Student: The target is L-rhamnose mutarotase from Cytophagales, and its site mixes greasy side chains with lysines, glutamates and backbone groups that can take hydrogen bonds. How does a 67-residue minibinder satisfy such different chemistries?

The target is: MQKFTLMLDLKNDPQLIEEYENIHKEIPAYIAKTIKDSGISKMEIFRFENRMVMLIEANDEFSFDEKSKMDSNDPKVVEWETKMAGFQQIIPGTKAGEKWVLAKQIFDL

The starting binder is: QSREEIEETIEALAQLLQDAMIDGDVEAYAIVRKALRSYLKEAEDSGDEDLQELAKEYYRRMLILSI

Modelled complex:
């Protein structure tokens, strides 16, 4: 079992934030299927102000680069991701080409 | 196209992608992302282990969780 924590901001616009949250009340079935088929068994997103934290649980075979590669070859996923980018904002310090930033774990009890 | 040219182009496209996100320019984001994907596929298909590792890194960065 692998666990990941990722971070990303939303544009600080109350209407866009509300719309983003409404969209996530029920995402398209084909998007949910691509996530589950990649080996992700749990995905949760939390928001405080315009900052988001995503928690992922995945099987031992899951890899970010393989999911990204498969999704990049799916026009429906690319279109959806581009729509999501319209709500989202890069956190300062994000590497070139990166959007959802992997957080470093600094403590585990 | 030499290994260095592919690598430099990938790095430049990654910077342009970040610039588009900072500017809130979704149209530019989509165009640059498509170009970056094409270069990552070329790097992956190159038979060059250094380019393949670079492609793996940038696919990981792009992280399309579609969310």
């Amino acid at each position: 079992m692998q666990k990941f924590t990722l971070m990303l901001d939303l544009k600080n616009d109350p209407q866009l934030i509300e719309e983003y949250e409404n969209i996530h009340k029920e995402i398209p079935a084909y998007i949910a299927k691509t996530i589950k088929d990649s080996g992700i068994s749990k995905m949760e997103i939390f928001r405080f102000e315009n900052r988001m934290v995503m928690l992922i649980e995945a099987n031992d075979e899951f890899s970010f680069d393989e999911k990204s590669k498969m999704d990049s070859n799916d026009p429906k996923v690319v279109e959806w991701e581009t729509k999501m980018a319209g709500f989202q904002q890069i956190i300062p310090g994000t590497k070139a080409g990166e959007k959802w930033v992997l957080a470093k774990q600094i403590f585990d009890l | 196209q030499s290994r260095e040219e592919i690598e430099e182009t990938i790095e430049a496209l990654a910077q342009l992608l970040q610039d588009a996100m900072i500017d809130g320019d979704v149209e530019a984001y989509a165009i640059v992302r498509k170009a970056l994907r094409s270069y990552l596929k070329e790097a992956e298909d190159s038979g060059d282990e250094d380019l393949q590792e670079l492609a793996k890194e940038y696919y990981r960065r792009m992280l399309i969780l579609s969310i």

Tutor: We can compare each candidate with the baseline, the best design so far. Substitutions are always in the binder. All structures and effects here are a model's predictions, plausible but unverified.

Student: If the binder carries L63->A + I67->V, does predicted binding get stronger?

Tutor: Yes, it is expected to, and this becomes the baseline. Both positions lie in the binder's terminal loop. Alanine keeps touching target F64 but leaves L6. Valine retains the hydrophobic contacts with target M43, I45 and M54, and the backbone at binder positions 64 and 67 gains hydrogen bonds to target W100. Smaller side chains may let the loop settle better, though neither substitution can take the credit alone.

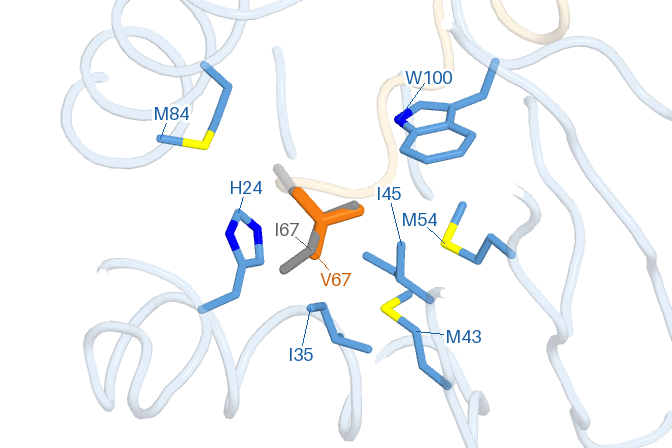
I67->V near target M43, I45, M54 and W100, with the old side chain gray, the new one orange and target residues blue. Dashes in these pictures mark polar contacts in a single prediction; the text follows the consensus of the predictions, so the two can differ.

Student: Does R60->S + L65->G reduce modelled affinity?

Tutor: No, predicted affinity increases, and both carry forward. In helix 3, binder R60 pairs with target E98 but sits near the positive K95; serine removes attraction and repulsion alike. Glycine gives up leucine's hydrophobic contacts and makes a backbone hydrogen bond to target K99, while binder I64 takes over the packing against target M54 and I56. Glycine's flexibility may permit this rearrangement.

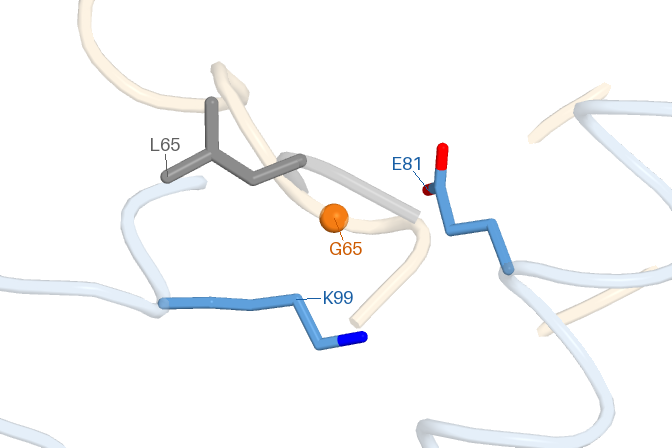
L65->G near target E81 and K99, with the old binder laid onto the new pose.

Student: How does R61->D + S66->R change predicted affinity?

Tutor: It probably lowers it sharply. In helix 3, aspartate pairs with target K95, but loses arginine's hydrogen bond to the A96 backbone and faces the negative E98. In the loop, the new arginine trades serine's contact with target I31 for a salt bridge to D71, close to the positive K67. Each new attraction brings a repulsion, which may contribute to the loss.

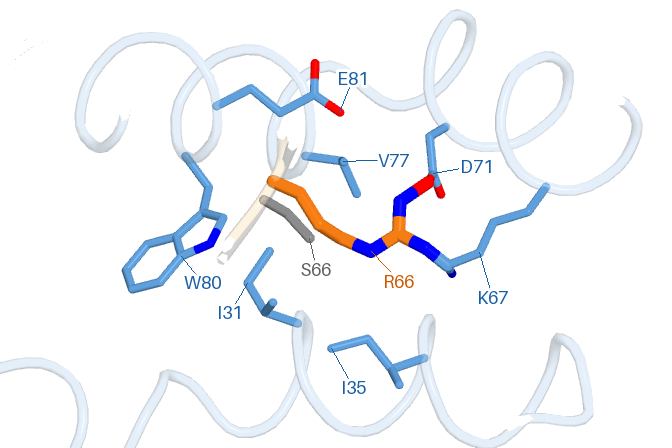
S66->R among target I31, K67, D71 and V77.

Student: Would R33->L + Y59->F be predicted to bind more weakly than the baseline, or more strongly?

Tutor: Probably neither, so the baseline stays. Leucine in helix 2 loses the salt bridge to target E81, but binder R37 picks it up, perhaps compensating. Phenylalanine in helix 3 keeps tyrosine's contacts with target D65, S68 and K69, suggesting that the hydroxyl adds little.

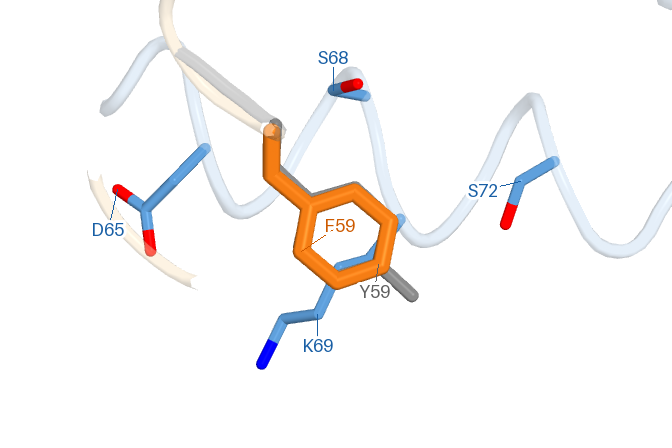
Y59->F beside target D65, S68 and K69.

Student: Would M21->Y + M62->H hurt the binder's modelled grip?

Tutor: Yes, predicted binding weakens greatly. Tyrosine in helix 1 keeps methionine's contacts with target A85, Q88, I90 and K99 and adds a hydrogen bond to Q88. In helix 3, histidine replaces a methionine that only grazes the target, and bonds to target E81 and the G97 backbone. These added contacts do not explain the loss.

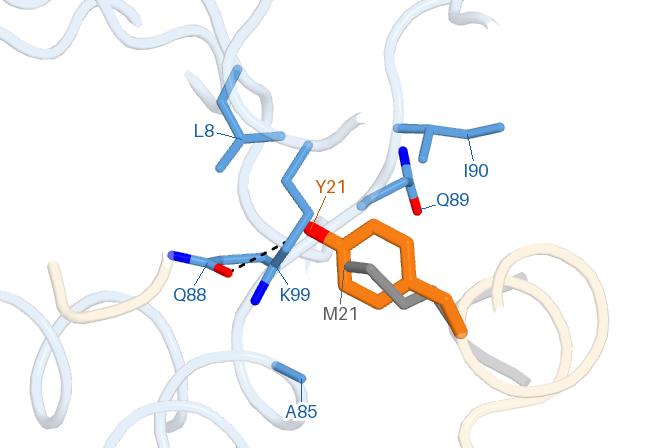
M21->Y beside target A85, Q88, I90 and K99.

Student: If the binder carries K56->G + A63->Y, does predicted binding get stronger?

Tutor: No, it is expected to weaken instead. Glycine loses most of lysine's contact with target D65 and may destabilize helix 3. Tyrosine reaches target L6 as well as F64, but elsewhere the hydrogen bonds from binder A14 to target G97 and from binder R37 to target N73 disappear. Either substitution could be responsible.

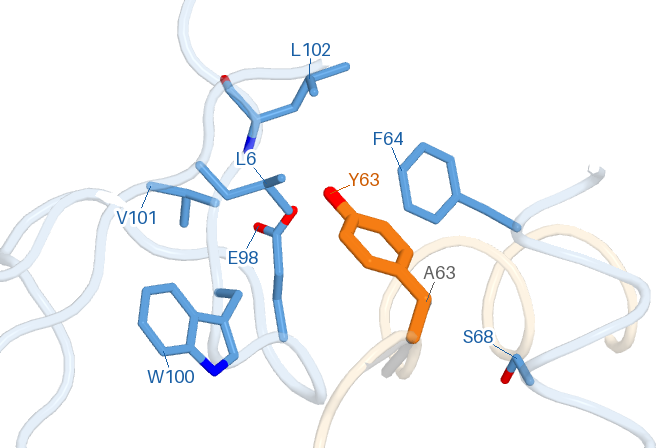
A63->Y near target L6 and F64.

Student: Does A14->W + M21->K reduce computed affinity?

Tutor: Yes, predicted affinity falls steeply. This candidate cannot be placed reliably on the target, so its contacts are unknown. In the baseline, binder A14 lies against target A96 with a backbone hydrogen bond to G97, and binder M21 touches target I90 and K99. Tryptophan might crowd helix 1 away, and lysine might repel target K99.

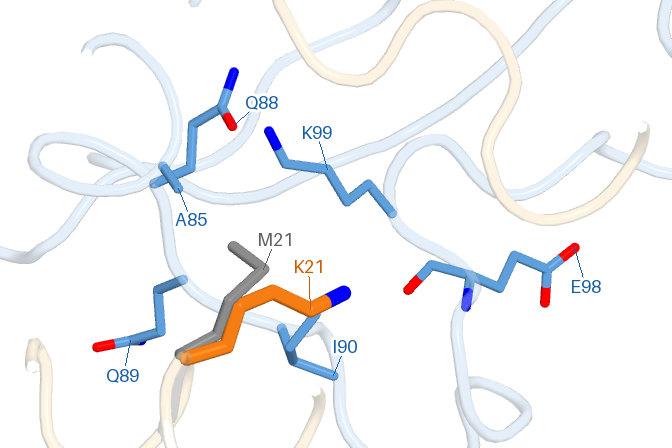
M21->K near target Q88, I90 and K99, with the variant laid onto the earlier design's pose.

Student: How does M21->L + E57->D change predicted affinity?

Tutor: It probably leaves it unchanged, and neither is kept. Leucine, hydrophobic like methionine, still meets target A85, I90 and K99, though not Q88. The shorter aspartate in helix 3 loses glutamate's salt bridge to target K95, which suggests that this pairing is dispensable.

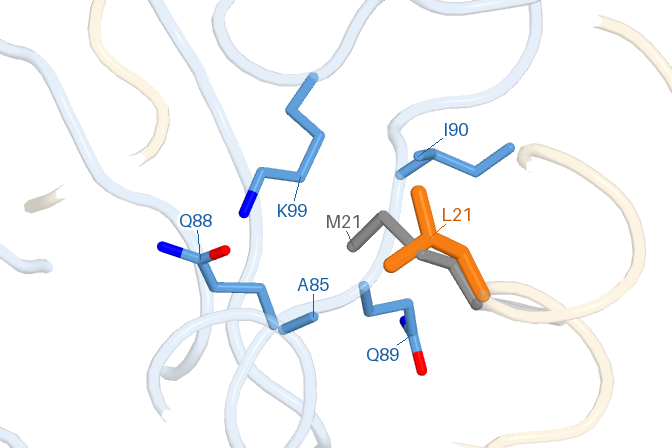
M21->L beside target A85, I90 and K99.

Student: Would A63->T + G65->I be expected to bind more weakly than the baseline, or more strongly?

Tutor: More weakly, the prediction says. Threonine touches target F64 just as alanine does. Isoleucine gains hydrophobic contacts with target M43, M54 and F64, but glycine's backbone bond to K99 goes, as do hydrogen bonds from binder helix 2 to target S72 and N73. Side chains that branch near the backbone may restrict the loop's fit.

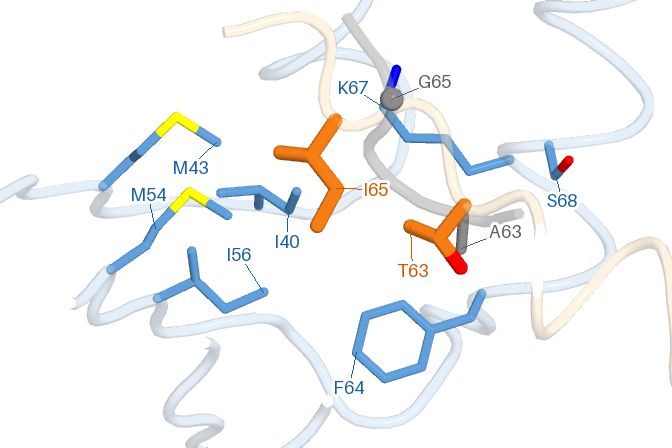
G65->I + A63->T near target M43, M54 and F64, with the old binder laid onto the new pose.

Student: Would A14->L + G65->K hurt the binder's predicted grip?

Tutor: Yes, modelled binding is far weaker. Leucine rests against target A96 and G97 but loses alanine's backbone bond to G97. Lysine keeps the backbone bond to target K99 and reaches E81 and G97, yet binder I64 loses its contact with target I56 and its backbone bond to W100. Disturbed backbone pairing at either site may be the cost.

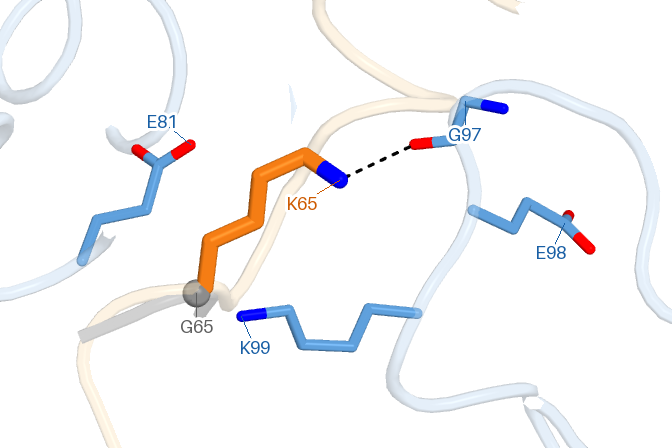
G65->K among target E81, G97 and K99.

Student: If the binder carries Y59->Q + G65->K, does modelled binding get stronger?

Tutor: No, it is predicted to weaken greatly. Glutamine replaces the ring's packing against target S68 with a hydrogen bond. Lysine again reaches target E81, and binder I64 suffers the same losses at target I56 and W100. That repetition casts suspicion on the lysine, although no candidate isolates it.

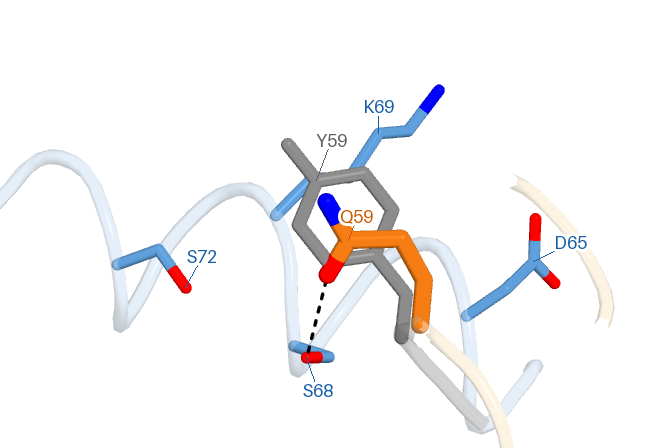
Y59->Q beside target D65, S68 and K69.

Student: Does R33->D + A63->E reduce computed affinity?

Tutor: No, predicted affinity seems steady, and the baseline stays. Aspartate loses the salt bridge to target E81, and binder R37 again steps in. Glutamate keeps contact with target F64 and adds L6 and a backbone bond to S68, perhaps offsetting its closeness to the negative E98. Binder position 63 can apparently accept a larger residue in some settings.

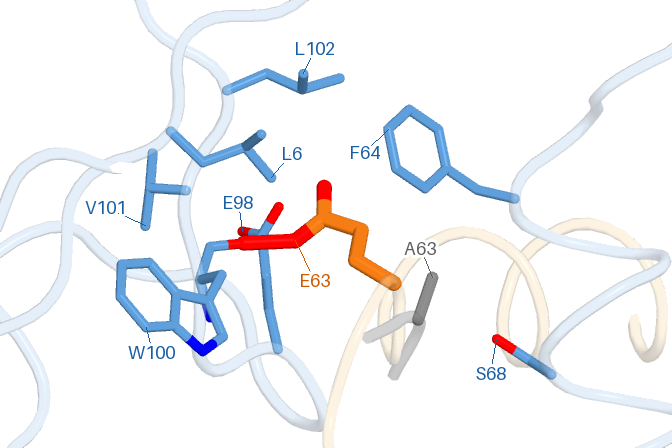
A63->E near target L6, F64, S68 and E98.

Student: How does A63->F + V67->I change predicted affinity?

Tutor: It probably lowers it. Phenylalanine spreads beyond target F64 to L6, I56, F62 and K67, while binder I64 loses target I56 and F64, as though the neighbours compete for space. Isoleucine shifts the terminal backbone bonds from target Q88 and W100 to Y20 and H24. The added bulk may seat the loop less well.

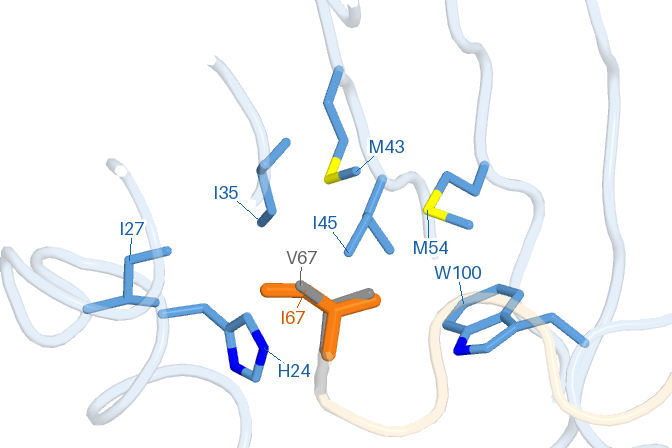
V67->I among target H24, I27, I45, M54 and W100.

Student: Would V26->T + Y59->F be expected to bind more weakly than the baseline, or more strongly?

Tutor: Probably neither; they are predicted to be roughly equal, so nothing carries forward. Threonine in helix 2 only brushes target T82, where valine makes firmer contact. Phenylalanine again preserves the contacts with target D65, S68 and K69 without a hydroxyl.

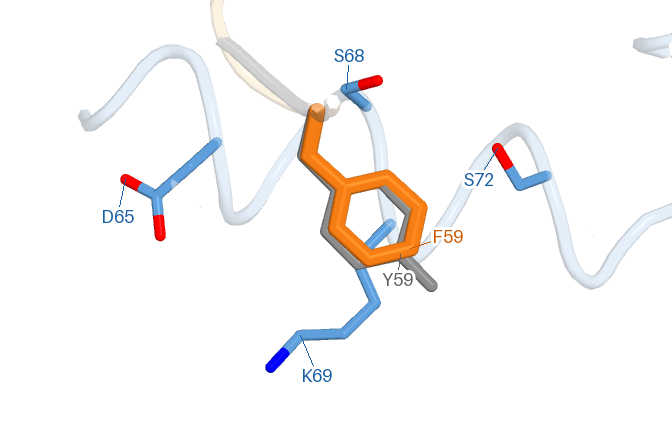
Y59->F near target D65, S68, K69 and S72.

Student: Would R37->E + S66->A hurt the binder's modelled grip?

Tutor: No, binding is expected to hold steady, and the baseline is unchanged. Glutamate in helix 2 still touches target S72 but loses arginine's hydrogen bonds to S72 and N73. Alanine keeps the backbone bond to target W80 and lies against E81 instead of I31. That bond needs no serine hydroxyl, which may explain the tolerance.

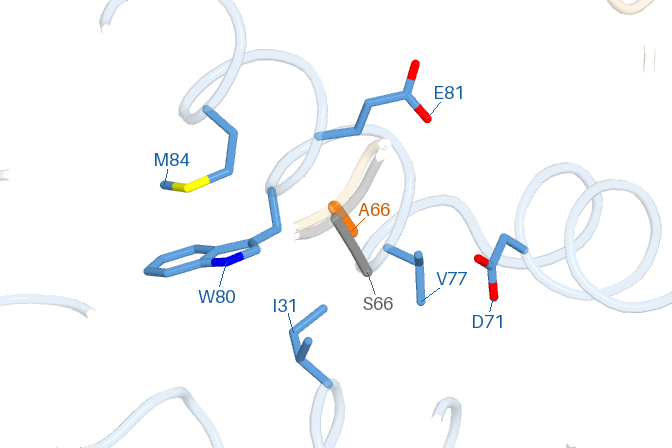
S66->A near target I31, W80 and E81.

Student: If the binder carries M21->V + S66->A, does modelled binding get stronger?

Tutor: Yes, it is predicted to, and this becomes the baseline. Valine keeps target Q88 and I90, releases A85 and K99, and gains a backbone bond to K11. Nearby, binder Q18 trades its bond to the target T94 backbone for bonds to that side chain and the K95 and E98 backbones. Alanine again holds target W80 and touches E81. Since S66->A also appears in a neutral candidate, a better seating of helix 1 is a plausible cause, but valine is never tested alone.

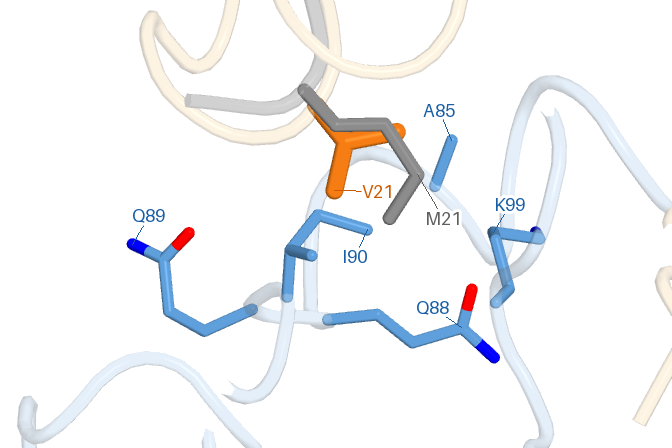
M21->V beside target Q88 and I90.

Student: Does I64->V + V67->E reduce computed affinity?

Tutor: Yes, predicted affinity decreases. Shortening binder I64 keeps target K67 and W100 but loses M54, I56 and F64. Glutamate makes backbone bonds to target Y20 and Q88, yet puts a charge among the hydrophobic I35, M43 and M54. Lost packing and the cost of stripping water from that charge may both matter.

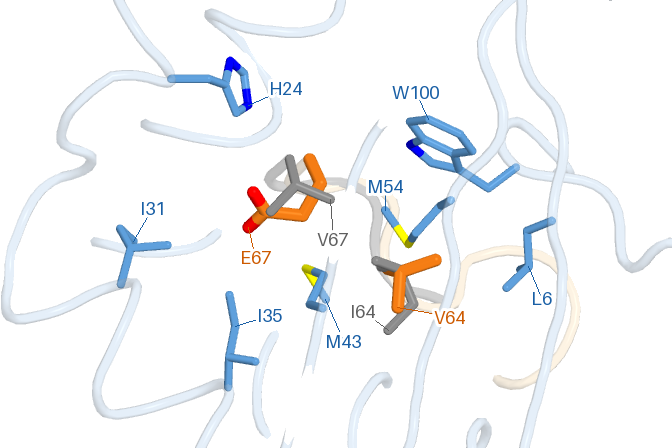
V67->E + I64->V near target I35, M43, M54 and W100.

Student: How does I22->N + R61->N change predicted affinity?

Tutor: It probably leaves it unchanged, so neither is kept. In helix 1, binder N22 retains isoleucine's contact with target I90 and adds a bond to its backbone. Binder N61 loses target K95 but preserves arginine's contact with E98 and its bond to the A96 backbone, so a positive charge seems unnecessary there.

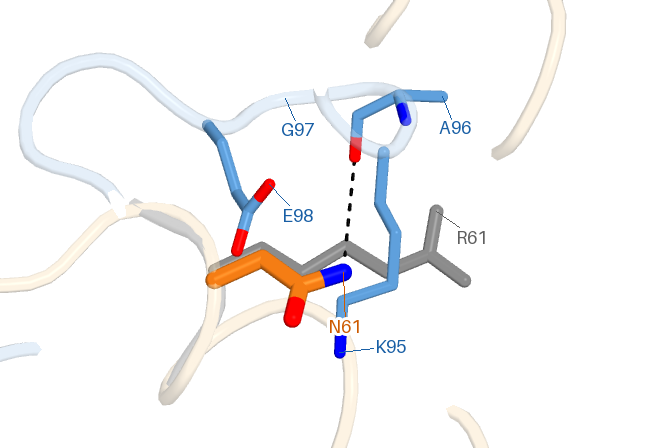
R61->N beside target K95, A96 and E98.

Student: Which design comes out best overall?

Tutor: The one carrying M21->V + R60->S + L63->A + L65->G + S66->A + I67->V, which is predicted to bind far better than the start, with a confidently modelled interface.

Its sequence is: QSREEIEETIEALAQLLQDAVIDGDVEAYAIVRKALRSYLKEAEDSGDEDLQELAKEYYSRMAIGAV

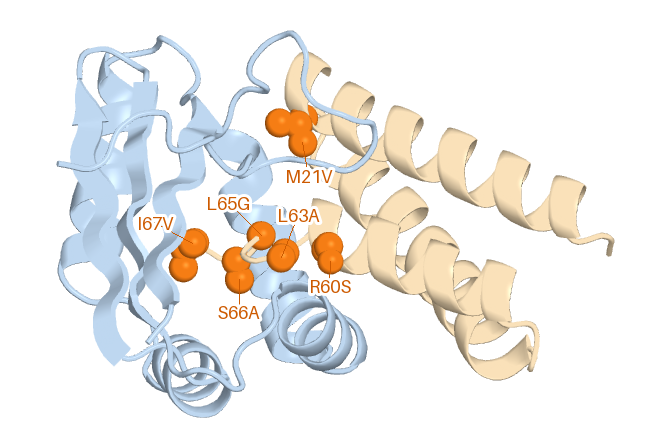
The whole final complex, with the target pale blue, the binder pale orange and side chains that differ from the start as orange spheres.

Student: What does this target want from a binder?

Tutor: The predictions favor a terminal loop that combines hydrophobic anchors with small residues. Binder I64 lies against target M54, I56, F64 and W100, and binder V67 against target M43, I45 and M54. Between them, glycine at 65 and alanine at 66 offer backbone bonds to target K99 and W80. Alanine suits binder position 63, though glutamate is tolerated in one pairing.

On the binder's helices, they favor a small residue at 14 against target A96 and G97, glutamine at 18 to bond with that same target loop, a compact hydrophobic residue at 21 beside target I90, and an aromatic ring at 59. Target E81 is met by binder Y29 and an arginine, from either position 33 or 37. Binder position 61 seems to suit a hydrogen-bond donor, charged or neutral.

The predictions disfavor candidates with bulk at binder position 14, tyrosine or lysine at 21, aspartate at 61, aromatics or threonine at 63, isoleucine or lysine at 65, arginine at 66 or glutamate at 67. Because substitutions come in pairs, each of these preferences is an inference. Several candidates add hydrogen bonds or salt bridges and still fare much worse, so a new contact should be weighed against what its neighbours lose.